# Substitutions in a minibinder designed against a YprB ribonuclease H-like domain-containing protein

Target, YprB ribonuclease H-like domain-containing protein (possibly a single domain of it): MVVVFDIETTGLDPYECEVILIGMKKSDKIKQWKVWEIGDEVKIIESAIKEIMRIPINVTIIGYNNLKFDVPFMLERLEILGKMKREYWNIYNRKWFDLYQFLGNDYRSLKLWLQRAGIERDHPELEGKQMPYFFKRREYEKIEQHNKDDLITSEKLFMFLKEKKPELIPFD

Starting minibinder, 77 residues: QNEANRSPIANYFYREIKEFQQKLEKGELKGLVKDVRELLSNREKGRSMPSEADFKELKKQAKELLKKAEKEDKKAQ

Structure prediction before any mutation:
């Protein structure tokens, strides 16, 4: 069993932007914490941290750039909002597999790697840079679908890499 | 000083150091050495954060605090 983890935000700067959706895929089940349903960014972040802490220590948690963005952004938001707690550092004590780091930290997007692996998205027209626009316009379903696509395709990319290994993926 | 425009994680670390320094000054030593060691461990995990220079300075301050706390804890035994 593996777990896939991905967040959606209104941007990259924790002082000007916020977490709006957090998605987690466990096997065939997708759970999403949505700020427009729960009404509190802190509550969705803390709920996701609690759920991560319940994952068995030997279960791999997959993501794309999670260690450089998703994890630190969540903690940065909690600190800005006065809700950061010492125990939240335990999120780093899980078995993270960061696809971005594994693929060489070469600034390539997840979309590019999916194309190379022949992995199709259900909604390829939905891009991460559009999330602030969709959030402002209350087009929440598009945010939800984009996150689901990221979760599903990240798992497929992981399984592809695990099966085929680096000799089947161009690195130059 | 350089409080403005620090990363939020660096601000968290400095706030924790200040809290622990105040406990040391008041003689509230229960668990203090363990808490400072844990803070140092968490600082190492945060190396994936943007500002390496801030984290080096924070590590230095936490190590100095740990030395002082260990000394006071030993005297209380």
């Amino acid at each position: 069993m593996v777990v896939v983890f991905d967040i959606e935000t209104t941007g990259l700067d924790p002082y000007e932007c916020e977490v709006i959706l957090i998605g987690m895929k466990k096997s065939d089940k997708i759970k999403q914490w949505k700020v427009w349903e729960i009404g509190d960014e802190v509550k969705i972040i803390e709920s996701a941290i609690k759920e991560i802490m319940r994952i068995p220590i030997n279960v791999t948690i997959i993501g794309y750039n999670n260690l450089k963005f998703d994890v630190p952004f969540m903690l940065e938001r909690l600190e800005i909002l006065g809700k950061m707690k010492r125990e939240y550092w335990n999120i780093y004590n899980r078995k993270w597999f960061d696809l971005y780091q594994f693929l060489g930290n070469d600034y390539r997007s997840l979309k590019l790697w999916l194309q190379r692996a022949g992995i199709e998205r259900d909604h390829p027209e939905l891009e991460g840079k559009q999330m602030p626009y969709f959030f402002k316009r209350r087009e929440y379903e598009k945010i939800e679908q984009h996150n689901k696509d990221d979760l599903i395709t990240s798992e497929k990319l992981f399984m592809f890499l695990k099966e085929k290994k680096p000799e089947l993926i161009p690195f130059d | 000083q350089n409080e403005a425009n620090r990363s939020p994680i660096a601000n968290y670390f400095y706030r924790e150091i200040k809290e622990f320094q105040q406990k040391l000054e008041k003689g509230e030593l229960k668990g203090l050495v363990k808490d400072v060691r844990e803070l140092l461990s968490n600082r190492e995990k945060g190396r994936s954060m943007p500002s390496e220079a801030d984290f080096k300075e924070l590590k230095k301050q936490a190590k100095e605090l740990l030395k002082k706390a260990e000394k006071e804890d030993k005297k209380a035994q």

The site is a mostly helical surface of the target. It combines nonpolar and aromatic side chains (P72, L75, I80, W89 and Y92, with Y15 and M84 in loops), acidic E76 and E79, basic R86 and polar N93. The starting binder meets it mainly through two helices. On helix 1, binder P8, I9 and Y12 lie across the patch running from target Y15 to W89, while binder R15 and E16 pair with target E79 and R86. On helix 2, binder D35 also pairs with R86, and binder N42, K45 and M49 reach target W89, Y92, N93 and P72.

All structures and outcomes here reflect how a computational model sees the interface, and none is a laboratory measurement. Each variant is built on and compared with the template, meaning the best design so far. Substitutions always refer to the binder.

## 1. R15->K/E38->W

The pair R15->K/E38->W is predicted to be damaging. In the template, R15 on helix 1 forms a salt bridge with target E79, and E38 on helix 2 only grazes target R86. The variant cannot be placed on the target with confidence. Lysine keeps the charge but lacks arginine's broad hydrogen-bonding group, while tryptophan replaces an acid near R86 with a bulky ring. Either change could be responsible.

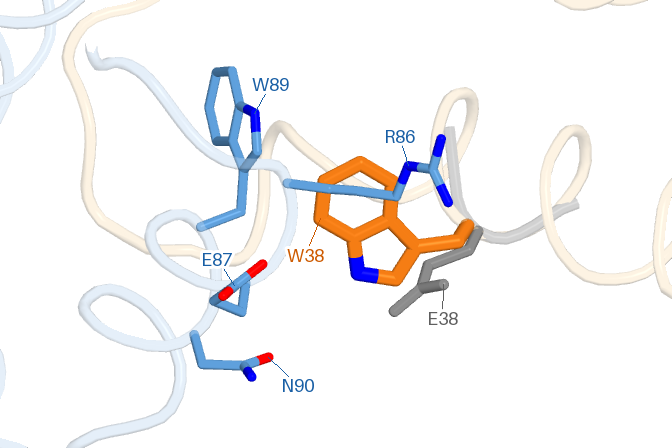
E38->W overlaid on the template's pose near target R86, E87, W89 and N90, with the old side chain in gray, the new one in orange and target residues in blue. These views use one predicted model apiece and draw its polar contacts as dashes; some don't hold up in repeat predictions, and the text doesn't count them.

## 2. S48->M

S48->M is predicted to be tolerated, with no real change in standing. S48, on helix 2, has no persistent contact with the target, whereas the longer methionine reaches target W89 and Y92. A flexible nonpolar chain suits these aromatic rings, but the added contact brings no clear benefit, and the template is unchanged.

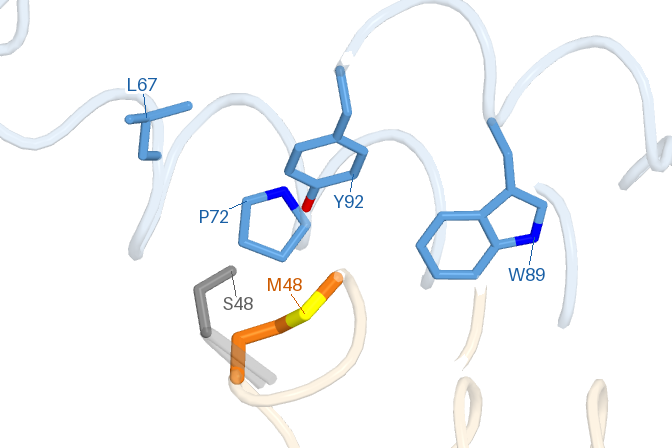
S48->M with target L67, P72, W89 and Y92.

## 3. A4->S/S48->M

The calculation favors A4->S/S48->M, which becomes the template. Position 4, in the N-terminal loop, makes no lasting target contact as either alanine or serine. M48 this time rests against target L67, a reasonable nonpolar partner, and binder E38 gains contact with target R86. Since S48->M alone is neutral, A4->S appears to contribute, either by itself or together with the methionine. The contacts do not show how.

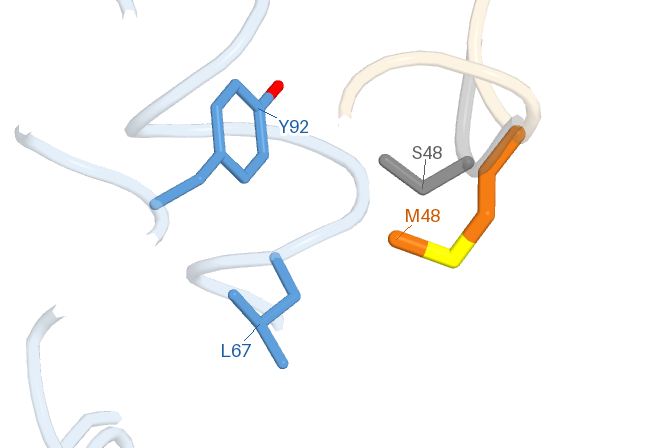
S48->M with target L67 and Y92.

## 4. R15->Q/E16->V

R15->Q/E16->V is strongly disfavored by the calculation. These neighbors on helix 1 form salt bridges in the template, R15 with target E79 and E16 with target R86. Both replacements are uncharged, and no reliable binding arrangement emerges. Losing two complementary charges is a likely cause, and valine is also a poor helix former, but the effects of the two substitutions cannot be separated.

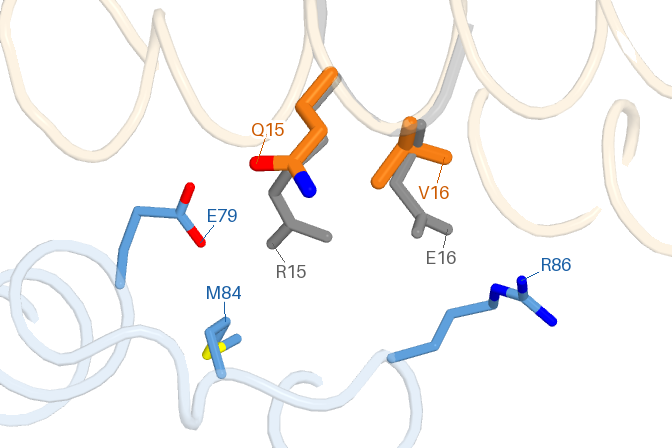
R15->Q/E16->V overlaid on the template's pose, with target E79, M84 and R86.

## 5. E3->S

E3->S is predicted to make essentially no difference. Neither the glutamate nor the serine at this loop position holds a contact with the target, consistent with the charge being dispensable. Elsewhere, binder M49 loses its contact with target P72 at no evident cost. The substitution is not carried forward.

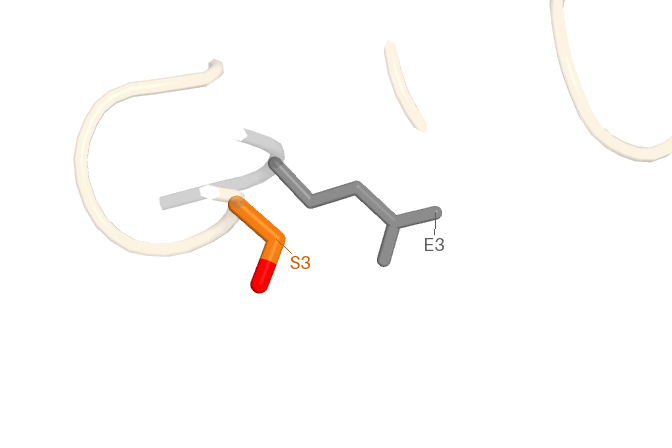
E3->S, with no target residue near enough to be drawn.

## 6. E38->T/K45->Y

E38->T/K45->Y is predicted to be severely damaging. Both positions lie on helix 2, where E38 leans on target R86 and K45 donates a hydrogen bond to target N93. The variant's position on the target is left uncertain. Threonine is shorter than glutamate and has no charge to complement R86, and a rigid tyrosine may be unable to follow lysine's path to N93. The loss cannot be assigned to one of them.

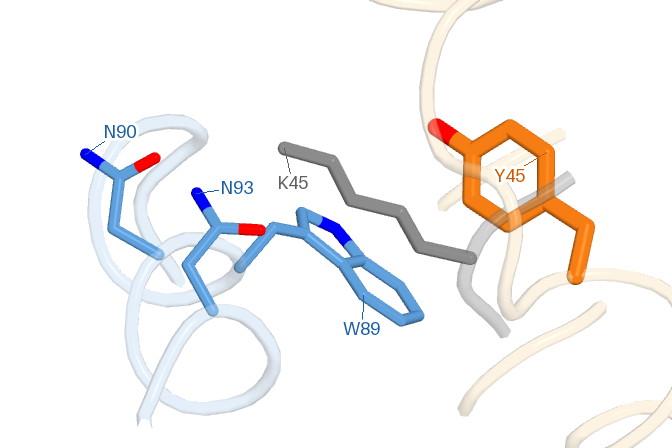
K45->Y overlaid on the template's pose, with target W89, N90 and N93.

## 7. S7->F/Y12->H

The calculation weighs heavily against S7->F/Y12->H. Loop residue S7 only brushes target Y15, but Y12 on helix 1 is well embedded among target E79, M84 and W89. No dependable complex is obtained after the changes. Histidine, smaller and more polar than tyrosine, may fill this space poorly, and phenylalanine may crowd the start of helix 1. Neither is tested alone.

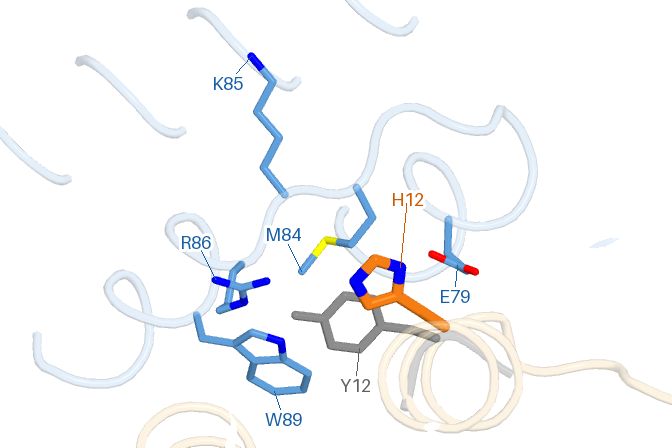
Y12->H overlaid on the template's pose, with target E79, M84, K85, R86 and W89.

## 8. F13->L

F13->L is predicted to be highly damaging on its own. F13, on helix 1, sits against target W89, and with leucine the model no longer settles on a binding mode. Leucine is hydrophobic and well suited to helices, so nonpolar character alone seems insufficient. The size and flat face of the phenyl ring probably matter, either for meeting W89 or for supporting the binder's own fold.

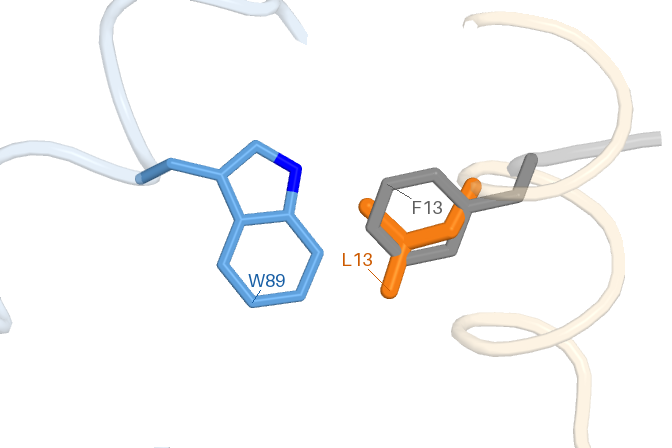
F13->L with target W89.

## 9. D35->I

D35->I is disfavored by a wide margin. D35 on helix 2 both lies against target R86 and forms a salt bridge with it, whereas the isoleucine variant has no well-defined placement. A branched hydrocarbon can offer the arginine neither charge nor hydrogen bonds. This single substitution suggests that the acid is important even with binder E16 and E38 still available nearby.

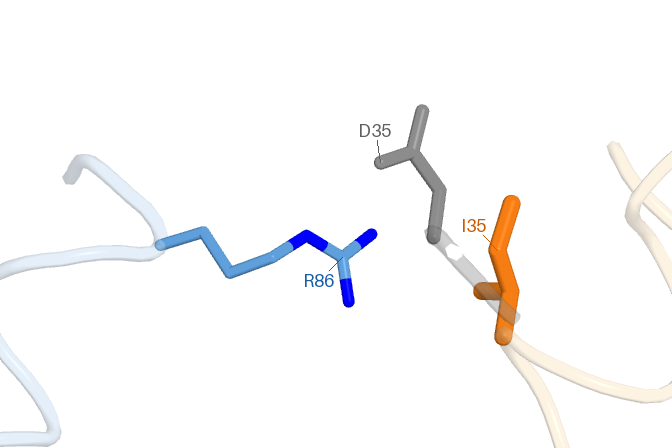
D35->I with target R86.

## 10. F20->P

A large penalty is predicted for F20->P. In the template, F20 on helix 1 contacts target R86, and the proline variant cannot be docked convincingly. Proline removes the ring and also lacks the backbone NH needed for helical hydrogen bonding. The result may therefore reflect a distorted helix as much as a lost contact.

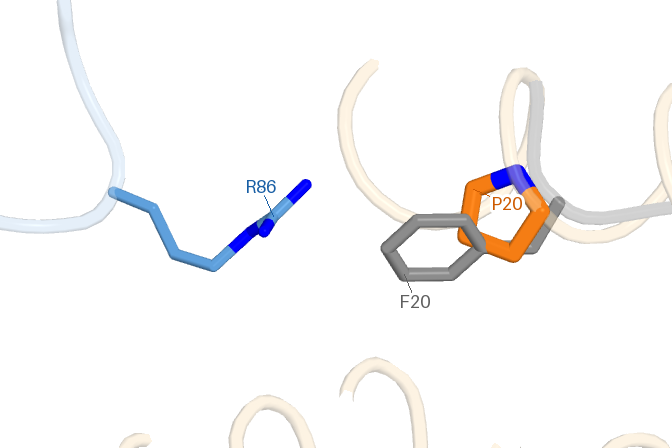
F20->P overlaid on the template's pose, with target R86.

## 11. M48->H

The calculation treats M48->H as tolerated, about level with the template. The methionine's contact with target L67 gives way to glancing histidine contacts with target L67, K68 and Y92. Together with the similar standing of serine and methionine in variant 2, this suggests that this helix 2 position is a permissive one at the rim of the interface. The template keeps M48.

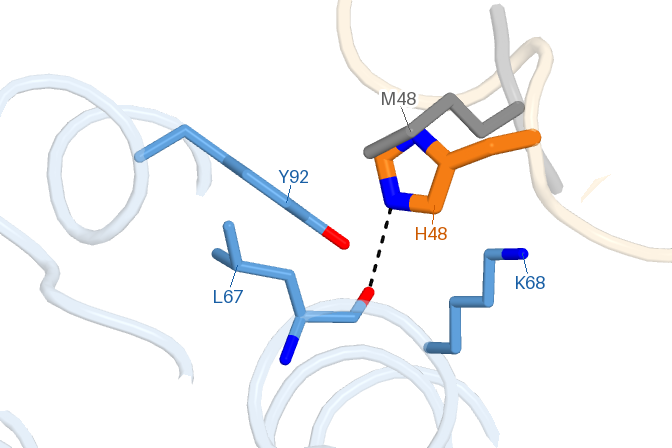
M48->H with target L67, K68 and Y92.

## 12. N42->R

N42->R is predicted to be very damaging. The compact N42 on helix 2 fits against target W89, and arginine leaves the complex without a trustworthy geometry. Arginine can stack well on tryptophan, but here it may be too long for the space. It would also bring a positive charge close to target R86.

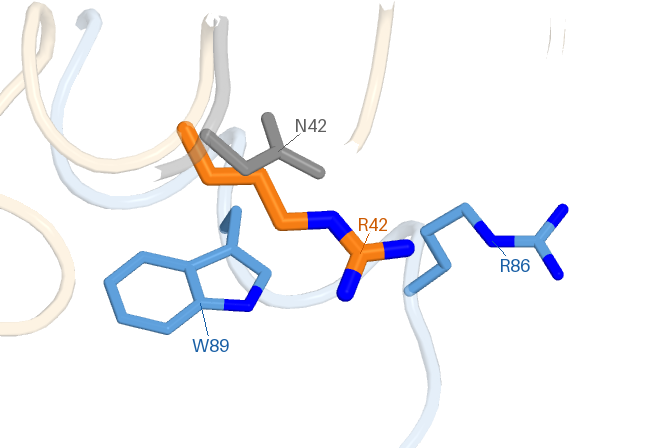
N42->R overlaid on the template's pose, with target R86 and W89.

## 13. R15->Y/G46->S

R15->Y/G46->S is sharply disfavored. Tyrosine at this helix 1 position cannot reproduce the salt bridge from R15 to target E79. G46 on helix 2 just skims target W89, so even a small serine side chain might crowd the ring. The variant yields no confident arrangement, and either substitution could account for that.

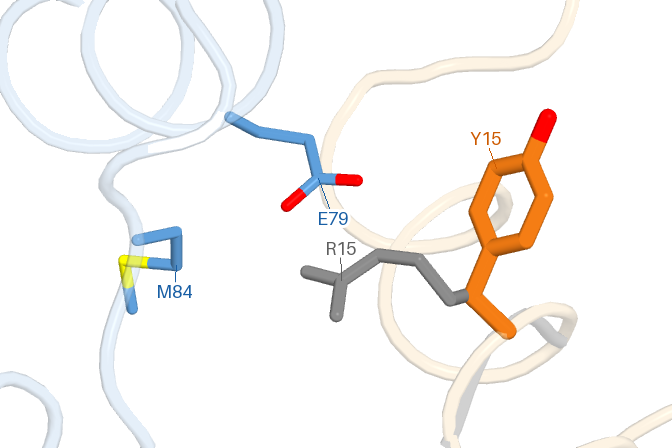
R15->Y overlaid on the template's pose, with target E79 and M84.

## 14. P8->W/E38->R

For P8->W/E38->R, the predicted damage is large. P8, at the start of helix 1, nestles among target P14, Y15, E76, E79 and I80, and E38 on helix 2 adjoins target R86. How the variant would sit on the target is unresolved. Tryptophan is probably too large for the hollow that holds proline, and arginine at position 38 would face a like charge. Their separate contributions are unknown.

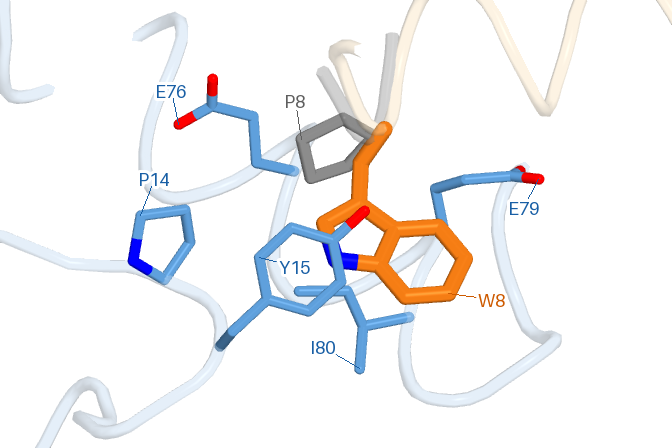
P8->W overlaid on the template's pose, with target P14, Y15, E76, E79 and I80.

## 15. R15->E/K45->W

The calculation strongly disfavors R15->E/K45->W. The template's salt bridge from R15 to target E79 and hydrogen bond from K45 to target N93 give way to a complex that cannot be modelled reliably. Glutamate at position 15 would be expected to repel E79, and tryptophan at position 45 replaces a slender chain with a rigid double ring. Every variant altering either position fares worse, although each carries a second substitution.

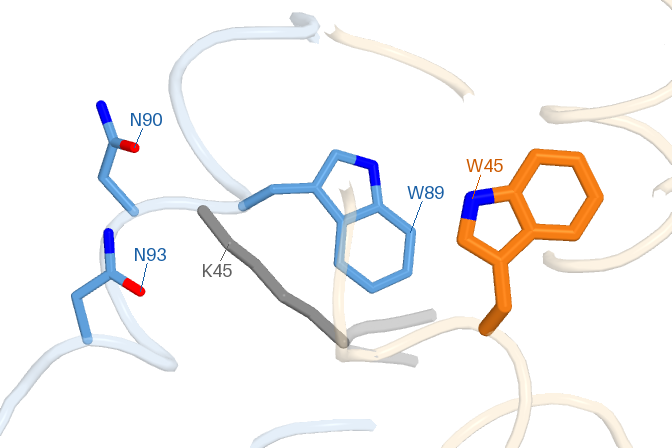
K45->W overlaid on the template's pose, with target W89, N90 and N93.

## 16. P50->V

P50->V is predicted to be highly advantageous and is adopted into the template. Position 50 lies in the loop after helix 2, and neither proline nor valine keeps a contact with the target, so direct contacts do not explain the gain. One possibility is that removing proline's backbone constraint lets the end of helix 2, including M48 and M49, settle more favorably.

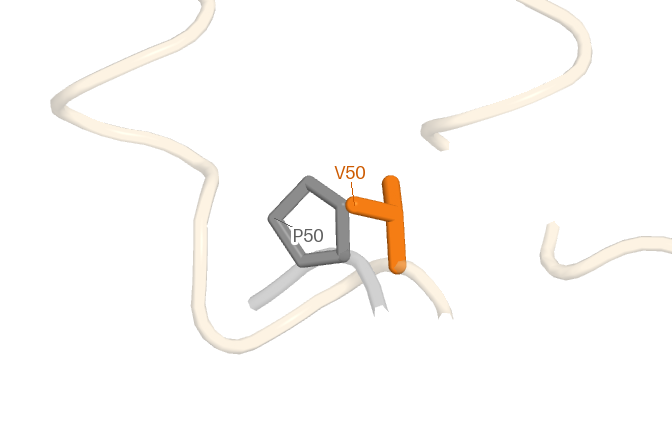
P50->V, with no target residue near enough to be drawn.

## 17. E16->R

E16->R is predicted to be severely damaging. E16 on helix 1 forms a salt bridge with target R86, and the arginine variant finds no secure position on the target. The substitution turns an attractive pair into a presumably repulsive one. Made alone, it supports a preference for an acid here, in agreement with variant 4.

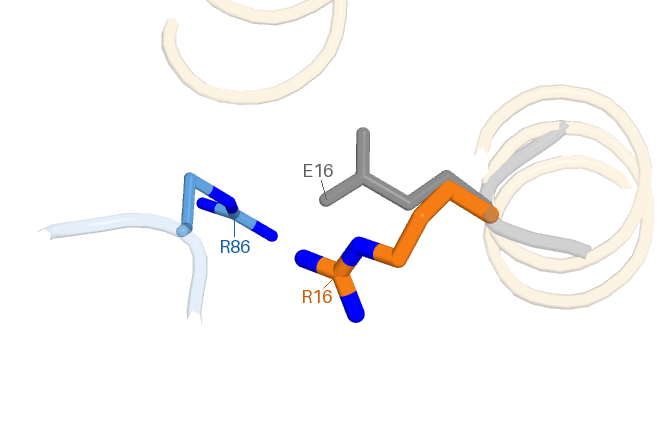
E16->R overlaid on the template's pose, with target R86.

## The final design and what the target favors

The best design is variant 16, which carries A4->S/S48->M/P50->V. It has a confidently modelled interface and is favored over the starting design by a large margin.

Final minibinder: QNESNRSPIANYFYREIKEFQQKLEKGELKGLVKDVRELLSNREKGRMMVSEADFKELKKQAKELLKKAEKEDKKAQ

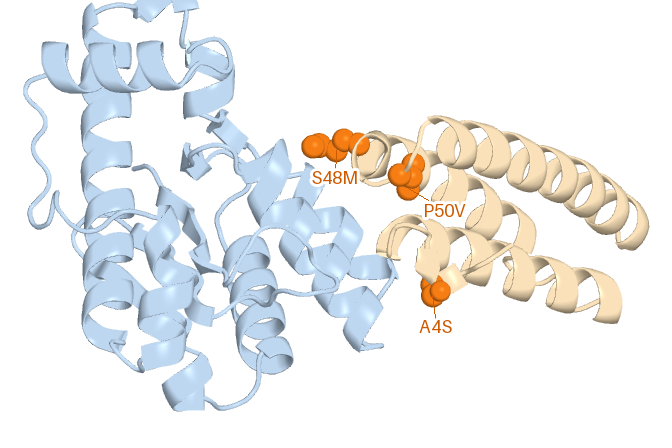
The whole final complex, with the target in pale blue, the binder in pale orange and side chains that differ from the start as orange spheres.

The predictions favor a binder organized around target R86 and W89. In the final model, binder E16, D35 and E38 all form salt bridges with R86, and single substitutions at 16 and 35 argue for keeping acids there. Target W89 is surrounded by binder I9, Y12, F13, N42, K45 and M49. Here the calculation prefers phenylalanine to leucine at position 13, and compact asparagine to arginine at position 42.

On the other side of the site, binder P8 fits among target Y15, E76, E79 and I80. The backbone of binder R6 and binder N11 hydrogen-bond to target Y15, and binder R15 pairs with target E79. The predictions support retaining a small residue at 8, tyrosine at 12, arginine at 15 and a flexible chain at 45, though this evidence comes only from paired substitutions.

The changes to avoid, according to the calculation, are removing or reversing charges that face target R86 and E79, forcing bulk into close-fitting positions, and placing proline within helix 1. There is more latitude at the margins: binder position 3 accepts serine, and position 48 accepts serine, methionine or histidine. The favored variants both alter loop residues with no lasting target contact, most notably P50->V, so the backbone flanking the interface deserves attention alongside the side chains that touch the target.